# Nanobody design review: a four helix bundle protein from Flavobacteriales

Target sequence: MRNDKENIIVNKTFDFALNIIEFSEDLYNANRFPLANQIFKSGTSIGADVREAQNAESKADFIHKLKIAAKKADETEYWLLLYLKSSHLISPND

Starting nanobody, numbered sequentially along the chain like the target: QVQLVESGGGLVQAGGSLRLSCAASGSFKKTIYQGWYRQAPGKQRELVAAIIGNRIILYADSVKGRFTLSRDNAKNTVYLQMNSLKPEDTAVYYCNVKLETMYWGQGTQVTVSS

This is the structural model for those sequences.
Amino acid sequence: MRNDKENIIVNKTFDFALNIIEFSEDLYNANRFPLANQIFKSGTSIGADVREAQNAESKADFIHKLKIAAKKADETEYWLLLYLKSSHLISPND
Amino acid sequence: QVQLVESGGGLVQAGGSLRLSCAASGSFKKTIYQGWYRQAPGKQRELVAAIIGNRIILYADSVKGRFTLSRDNAKNTVYLQMNSLKPEDTAVYYCNVKLETMYWGQGTQVTVSS
């Protein structure tokens, strides 16, 4: 029972991490080092935590590990929104 | 060079829907992000929704659950479906693409009457 939905989450969070890596490299190339580091660490940790949850010792442990991944997803969203909302302020208004 | 053409704005009553389109001309394949910003009279331009890469979609809190961003790669077009519109959604909506620099459309007016 855990295989279908867990495989989907593992696959989606892995694909998300690949997108995060590519985006972080774009930020490095644009000299946005502090933000790039935050996004890289939190964004790739989601999939790592989800994959670790596949080896949970109990159902309670599994839920706990997924909640950790969810907190990392919230953190990643915050950094991404901060970047998007600040980007037009850094670029000239004409 | 990249040019962005917005369409789909207009006047709508509160609770209504509009669909904005942003068609891009020119050759571009790898965007850092693209999406929509809006600016109401007397206010600063603010994020509405953006897609980073091809898959990460983010929304401003004020539009979550009401607006949906999507992209048709074959048409080089980004869509913003706006449902349950409110008077505070009234603004000029600008399409935006970030490549090596930022490109902006000319804006399309959305007016939501009570």

All structures and binding changes here are computed predictions, not measurements.

## Arg55Tyr and Leu58Phe

Both substitutions lie in the binder's CDR2. Arg55 forms a salt bridge with target Asp15 and touches Asn19, while Leu58 rests against target Glu77, Leu80, Leu81 and Leu84.

The candidate is predicted to show a large loss in affinity relative to the starting design, which remains the incumbent. No reliable pose emerges. The lost charge or crowding by a ring at 58 could be responsible.

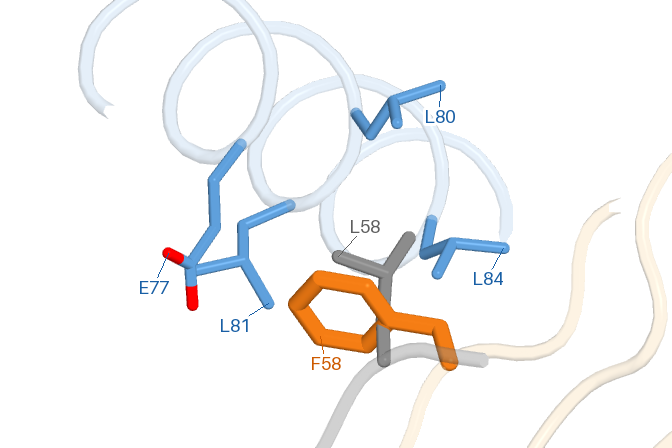
Leu58Phe beside target Glu77, Leu80, Leu81 and Leu84, with the old side chain gray, the new one orange and target residues blue. Only one of the repeated predictions is pictured each time, with dashes for its possible hydrogen bonds; the text goes by what most predictions agree on, which may be fewer bonds.

## Leu58Val and Met102Gln

Leu58 here gives way to a shorter side chain, and CDR3 Met102, which lies along target Ser87, His88 and Ser91, to a polar one.

The pair has essentially no effect on predicted binding and is not kept. Val58 retains the three target leucines but misses Glu77, and binder Ile52 loses Leu84. Gln102 trades packing for a hydrogen bond to the Ser87 backbone, which may offset the losses.

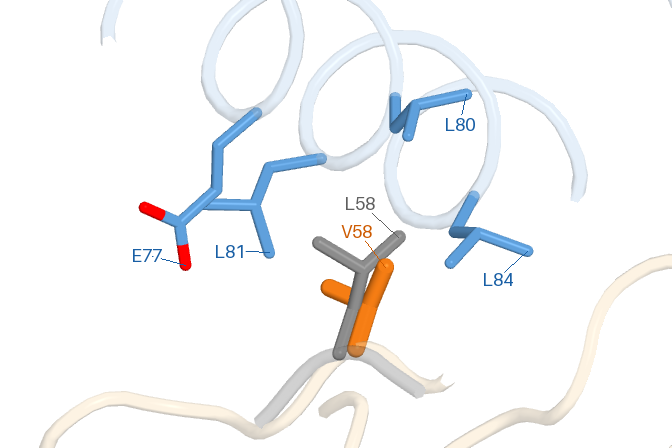
Leu58Val with target Glu77, Leu80, Leu81 and Leu84.

## Tyr33Leu and Leu58Phe

CDR1 Tyr33 covers target Tyr83, Leu84 and Ser87, while Leu58 occupies the neighboring leucine patch.

The prediction marks this pair as strongly affinity-reducing, and the incumbent stands. The complex cannot be placed with confidence. Phe58 is common to both large losses so far, which makes its bulk a suspect, though it is never tested alone.

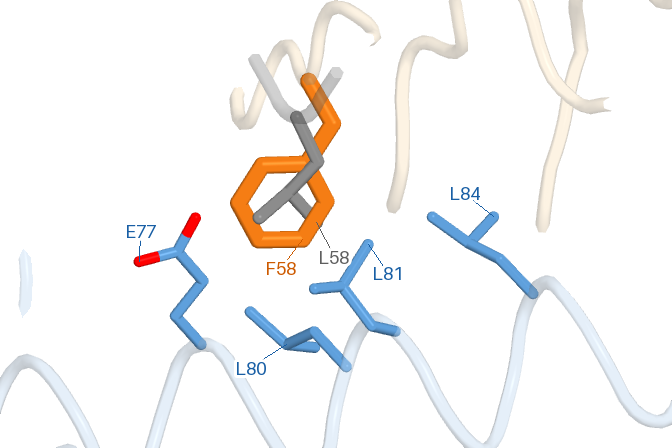
Leu58Phe against target Glu77, Leu80, Leu81 and Leu84.

## Thr31Ile and Ile52Phe

Thr31 in CDR1 has no consistent contact with the target. Ile52 in CDR2 sits among target Phe23, Leu80 and Leu84.

Following these substitutions, predicted binding is enhanced, and the candidate becomes the incumbent. Ile31 also lacks a consistent contact, while Phe52 keeps all three partners and adds Tyr83. A larger ring plausibly fills this hydrophobic surface between helices better.

The pose also shifts. Binder Asn54 gains a hydrogen bond to Glu22, and Lys98 reaches Tyr83 while nearing the like-charged target Arg32. Framework Tyr37 and Arg45 lose their backbone-mediated hydrogen bonds to Leu84 and His88, respectively.

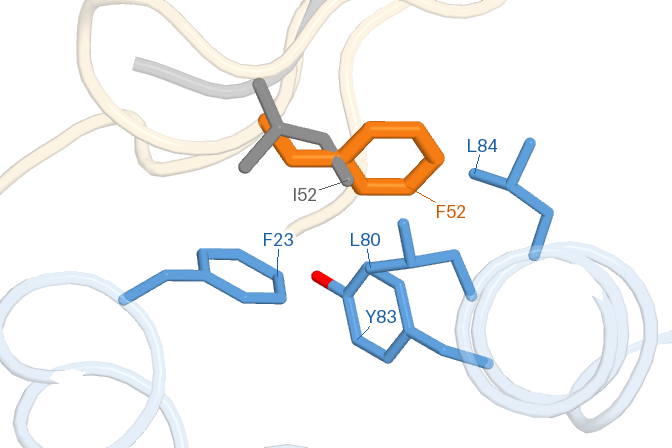
Ile52Phe among target Phe23, Leu80, Tyr83 and Leu84.

## Tyr33Phe and Phe52Met

In the shifted pose, Tyr33 touches target Leu84, and Phe52 spans Phe23, Leu80, Tyr83 and Leu84.

Should these substitutions be adopted, the target is expected to be held more weakly, so the incumbent stays. Phe33 picks up Tyr83 and Ser87, and some framework contacts return. However, Met52 misses Tyr83, and binder Ile32 and Asn54 let go of Asp26 and Glu22. A flexible chain at 52 may fill the site less well than a ring.

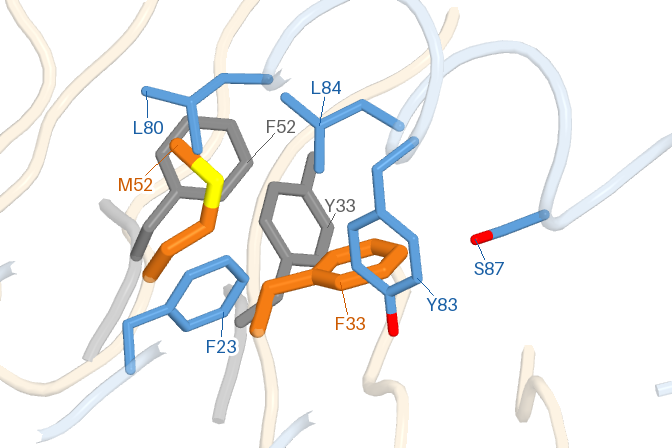
Phe52Met and Tyr33Phe with target Phe23, Leu80, Tyr83, Leu84 and Ser87.

## Tyr33Ala, Phe52Tyr and Gly53Asn

Tyr33 and Phe52 share target Leu84, and CDR2 Gly53 only grazes Phe23.

With these substitutions, predicted affinity falls sharply, and none is kept. There is no dependable pose. Removing the ring at 33, burying a hydroxyl at 52 and constraining the loop at 53 are all possible costs.

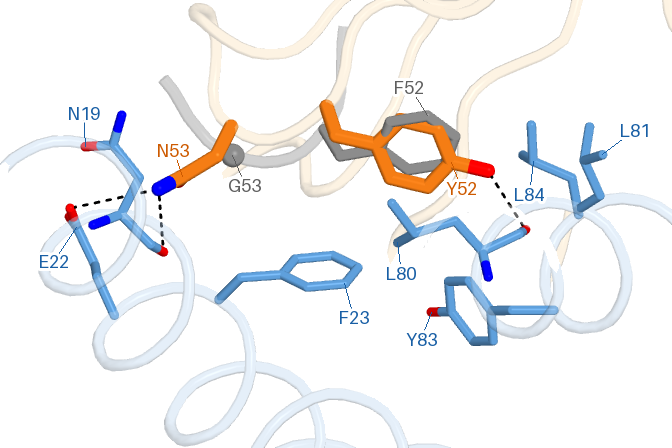
Phe52Tyr and Gly53Asn near target Glu22, Phe23, Leu80, Tyr83 and Leu84.

## Lys30Ile, Ile32Phe and Asn54Tyr

In CDR1, Lys30 forms a salt bridge with target Asp26, and Ile32 touches Phe23 and Asp26. In CDR2, Asn54 hydrogen-bonds to Glu22.

The candidate is expected to lose much affinity relative to the incumbent and is dropped. Its binding mode is unresolved. Larger or more hydrophobic groups probably suit this acidic edge poorly.

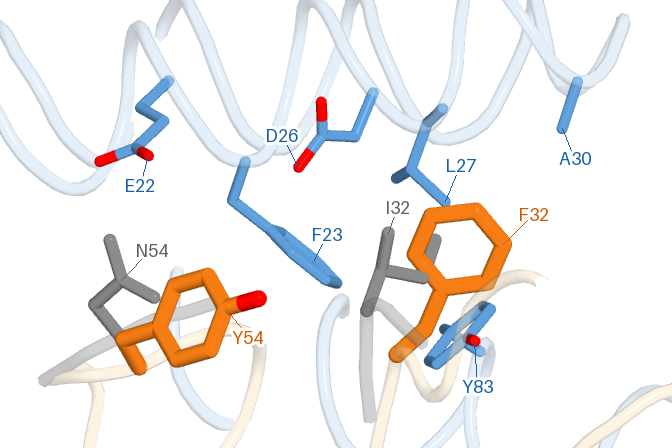
Ile32Phe and Asn54Tyr near target Glu22, Phe23 and Asp26.

## Lys30Tyr, Ile32His and Arg55Asn

Lys30 and Ile32 flank target Asp26, and Arg55 now simply leans on Asn19.

This combination weakens predicted binding, leaving the incumbent in place. Tyr30 replaces the salt bridge with packing and a neutral hydrogen bond. His32 keeps Asp26 but loses Phe23, Asn55 hardly reaches Asn19, and binder Met102 loses Leu84. The missing charge at 30 is one likely cost.

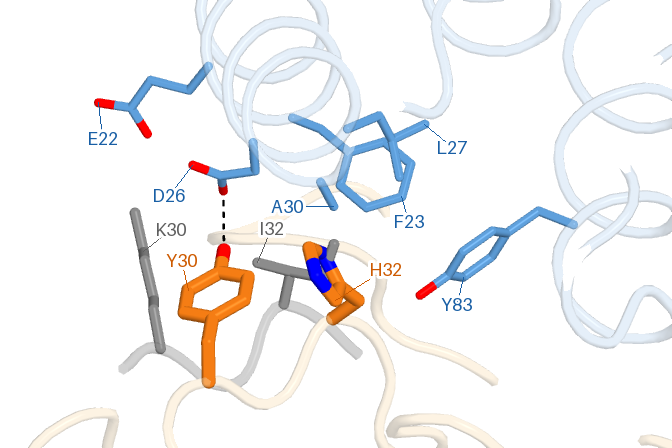
Ile32His and Lys30Tyr near target Phe23, Asp26 and Ala30.

## Ala50Lys, Arg55Ile and Leu58Val

Within CDR2, Ala50 brushes target Leu84, Arg55 touches Asn19, and Leu58 meets Glu77, Leu80 and Leu81.

The computed verdict is strongly affinity-reducing, and the incumbent is retained. No convincing pose is found. Val58 was tolerated in an earlier pairing, so suspicion falls more on Lys50, a long, charged side chain beside a hydrophobic patch.

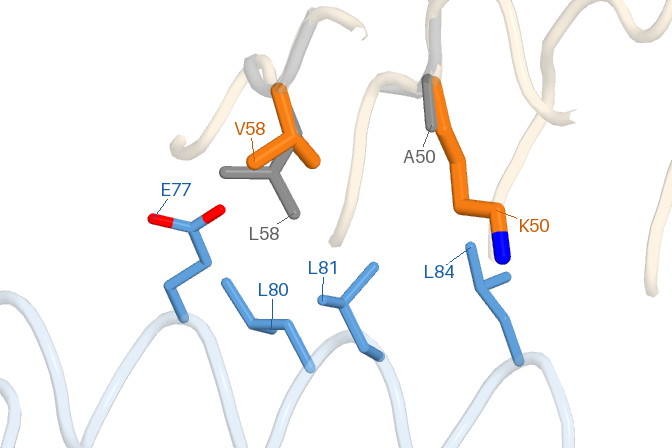
Leu58Val and Ala50Lys, laid onto the incumbent's pose, with target Glu77, Leu80, Leu81 and Leu84.

## Ile56Pro and Lys98Arg

CDR2 Ile56 nestles against target Phe16, Asn19, Ile20 and Phe23. CDR3 Lys98 touches Tyr83, hydrogen-bonds to Ser87 and lies near target Arg32.

Following these substitutions, modelled binding is greatly reduced, and both are discarded. The binder docks differently, with Pro56 making no lasting contact. Arg98 meets Phe23, Leu27 and Tyr83, hydrogen-bonding to the last, but remains close to target Arg32. These contacts apparently cannot replace the hydrophobic anchor at 56.

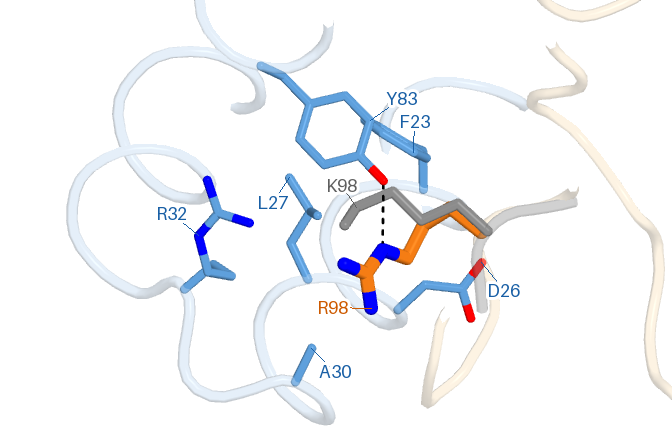
Lys98Arg, with the old binder laid onto the new pose, near target Phe23, Leu27, Arg32 and Tyr83.

## Lys30His and Ile32Phe

Lys30 supplies the salt bridge to target Asp26, and Ile32 contacts both Asp26 and Phe23.

With this pair adopted, the target would be held more weakly according to the prediction, so the incumbent continues. His30 packs against Asp26 and hydrogen-bonds to it, while Phe32 exchanges Phe23 for target Ala30. Again, a hydrogen bond seems a poor replacement for the lysine's charge, though the ring at 32 may share the blame.

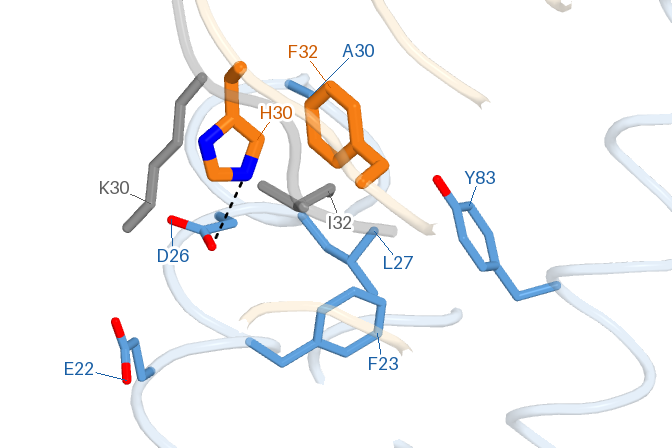
Ile32Phe and Lys30His near target Phe23, Asp26 and Ala30.

## Tyr33His and Asn54Lys

Tyr33 rests on target Leu84, and Asn54 hydrogen-bonds to Glu22.

With these substitutions, predicted affinity rises, giving a new incumbent. His33 packs against Tyr83 and Leu84 and hydrogen-bonds to Tyr83, while Lys54 forms a salt bridge with Glu22. A compact polar ring and a complementary charge could each contribute.

Binder Tyr37 also engages His88, and Lys98 moves clear of target Arg32. The gain comes despite binder Ile32 losing Phe23 and Asp26, and binder Asp61 approaching the like-charged Glu77.

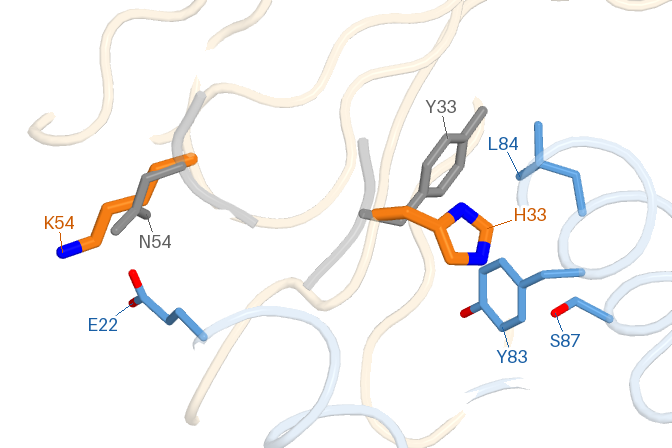
Tyr33His and Asn54Lys with target Glu22, Tyr83, Leu84 and Ser87.

## Leu58Ile and Met102Ser

Leu58 contacts target Glu77, Leu80 and Leu81, and Met102 extends across Ser87, His88 and Ser91.

The candidate is predicted to lose affinity against the incumbent and is set aside. Ile58 keeps the same partners, but Ser102 only skims Ser91. The shortened side chain at 102 is the likelier cause.

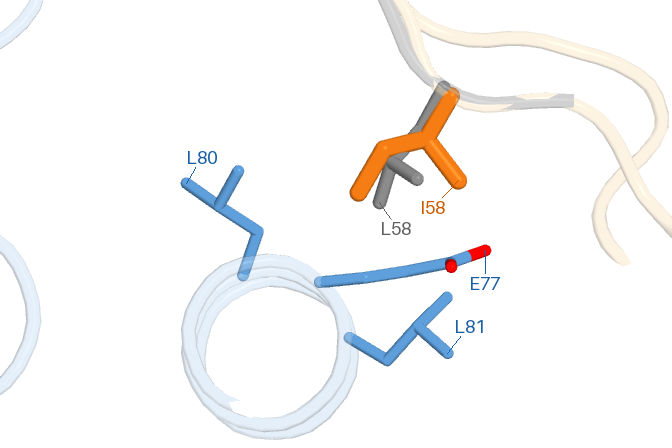
Leu58Ile with target Glu77, Leu80 and Leu81.

## Phe52His and Lys98Asn

Phe52 fills the site formed by target Phe23, Leu80, Tyr83 and Leu84. Lys98 now has only glancing contact with Tyr83 and Ser91.

The pair greatly weakens predicted binding and is not carried forward. No pose is well defined. Since Lys98 touches so little, the probable cause is a polar imidazole in the hydrophobic center.

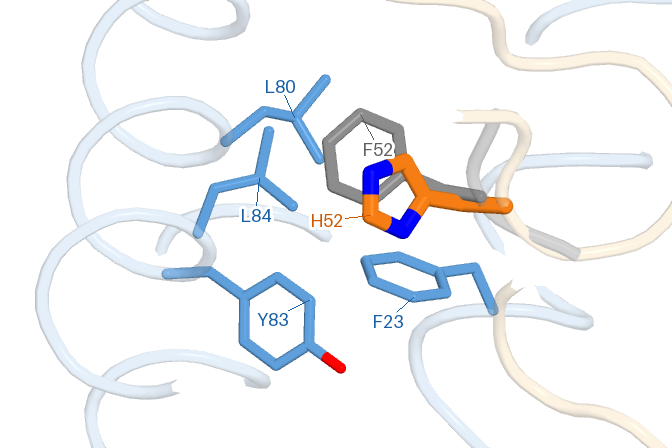
Phe52His among target Phe23, Leu80, Tyr83 and Leu84.

## Arg55Ala, Leu99Ala and Thr101Arg

Arg55 by now scarcely touches target Asn19. In CDR3, Leu99 has no persistent target contact, and Thr101 lies against Asp94.

The prediction classes this set as affinity-enhancing, and it becomes the incumbent. The contacts do not explain why, since both alanines remain peripheral and Arg101 still packs against Asp94. Charge attraction there may help, but no salt bridge appears.

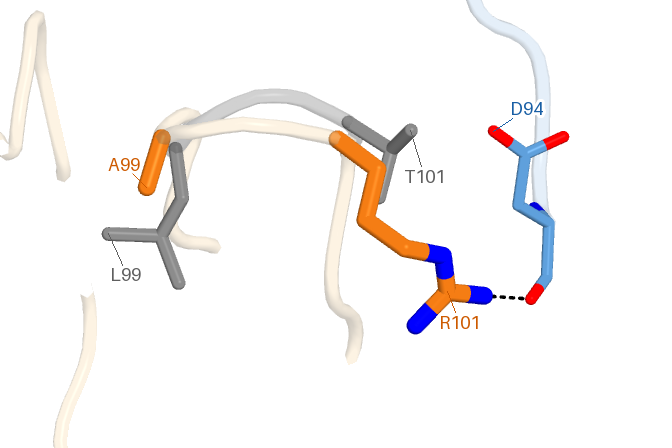
Thr101Arg and Leu99Ala, with target Asp94.

## Leu58Ile and Met102Ser

In this incumbent, Leu58 touches target Glu77 and Leu81, and Met102 still covers Ser87, His88 and Ser91.

Following the substitutions, predicted binding is much reduced, and the incumbent holds. Ile58 adds Leu80 and binder Ile32 regains Phe23. Ser102 turns to Asp94, touching it and making a backbone-mediated hydrogen bond. None of this appears to make up for the methionine's packing.

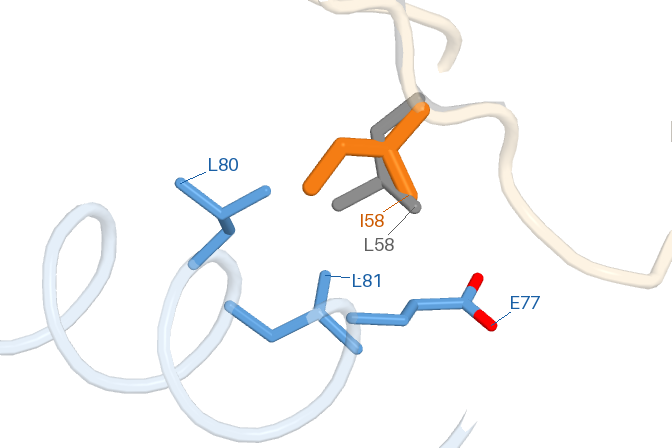
Leu58Ile beside target Glu77, Leu80 and Leu81.

## Lys30Arg, Leu58Ile and Met102Ser

The same pair is joined by a substitution at Lys30, the salt-bridge partner of target Asp26.

Should all three be adopted, the target is expected to be held far more weakly, so none is kept. Ile58 again adds Leu80, and Ser102 keeps only its hydrogen bond to Asp94. Arg30 touches Asp26 without a salt bridge. The pair already fares poorly, so the arginine's own effect is unclear.

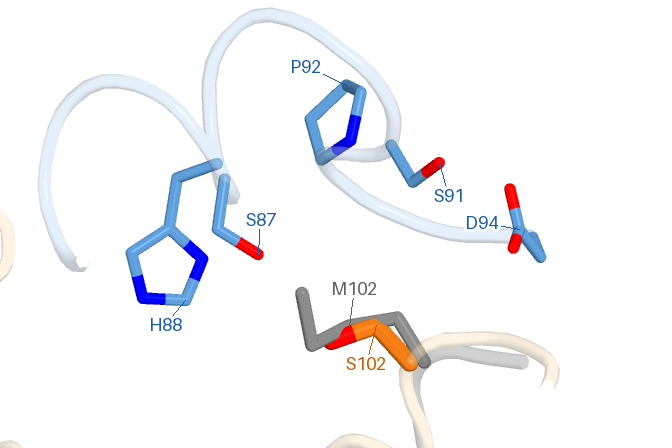
Met102Ser near target Ser87, His88, Ser91 and Asp94.

## The best design and what the target favors

The best design carries Thr31Ile, Tyr33His, Ile52Phe, Asn54Lys, Arg55Ala, Leu99Ala and Thr101Arg. It has a confidently modelled interface and is predicted to bind far better than the start.

Its sequence: QVQLVESGGGLVQAGGSLRLSCAASGSFKKIIHQGWYRQAPGKQRELVAAIFGKAIILYADSVKGRFTLSRDNAKNTVYLQMNSLKPEDTAVYYCNVKAERMYWGQGTQVTVSS

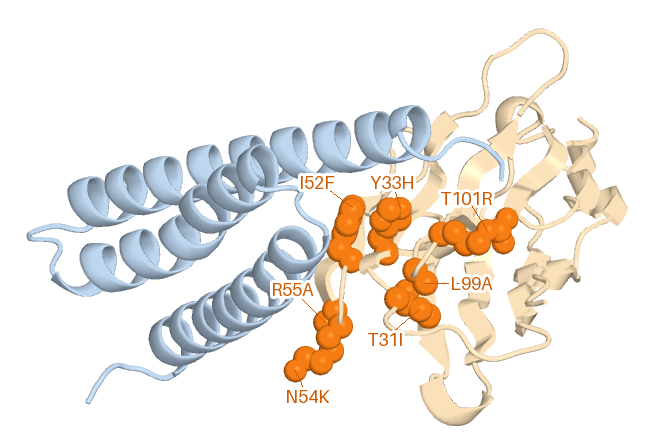
The final complex, with the target pale blue, the binder pale orange and side chains that differ from the start as orange spheres.

The predictions favor a hydrophobic center: phenylalanine at binder position 52 against target Phe23, Leu80, Tyr83 and Leu84, flanked by Ile56 on Phe16 and Ile20 and an aliphatic residue at 58 on Leu81. Histidine at 33 suits Tyr83 and Leu84. A long side chain such as Met102 suits the stretch from Ser87 to Ser91, where framework Tyr37 and Trp104 also meet His88.

At the acidic rim, they favor binder Lys30 opposite Asp26 and Lys64 opposite Glu77. Lys54 and Arg101 also arrive in improved candidates, although Lys54's bridge to Glu22 is not evident in the final model.

The predictions argue against polar rings at 52, aromatic rings at 32 or 58, lysine at 50, proline at 56, serine at 102 and loss of the charge at 30. Every substitution was tested in combination, so these individual preferences remain inferences.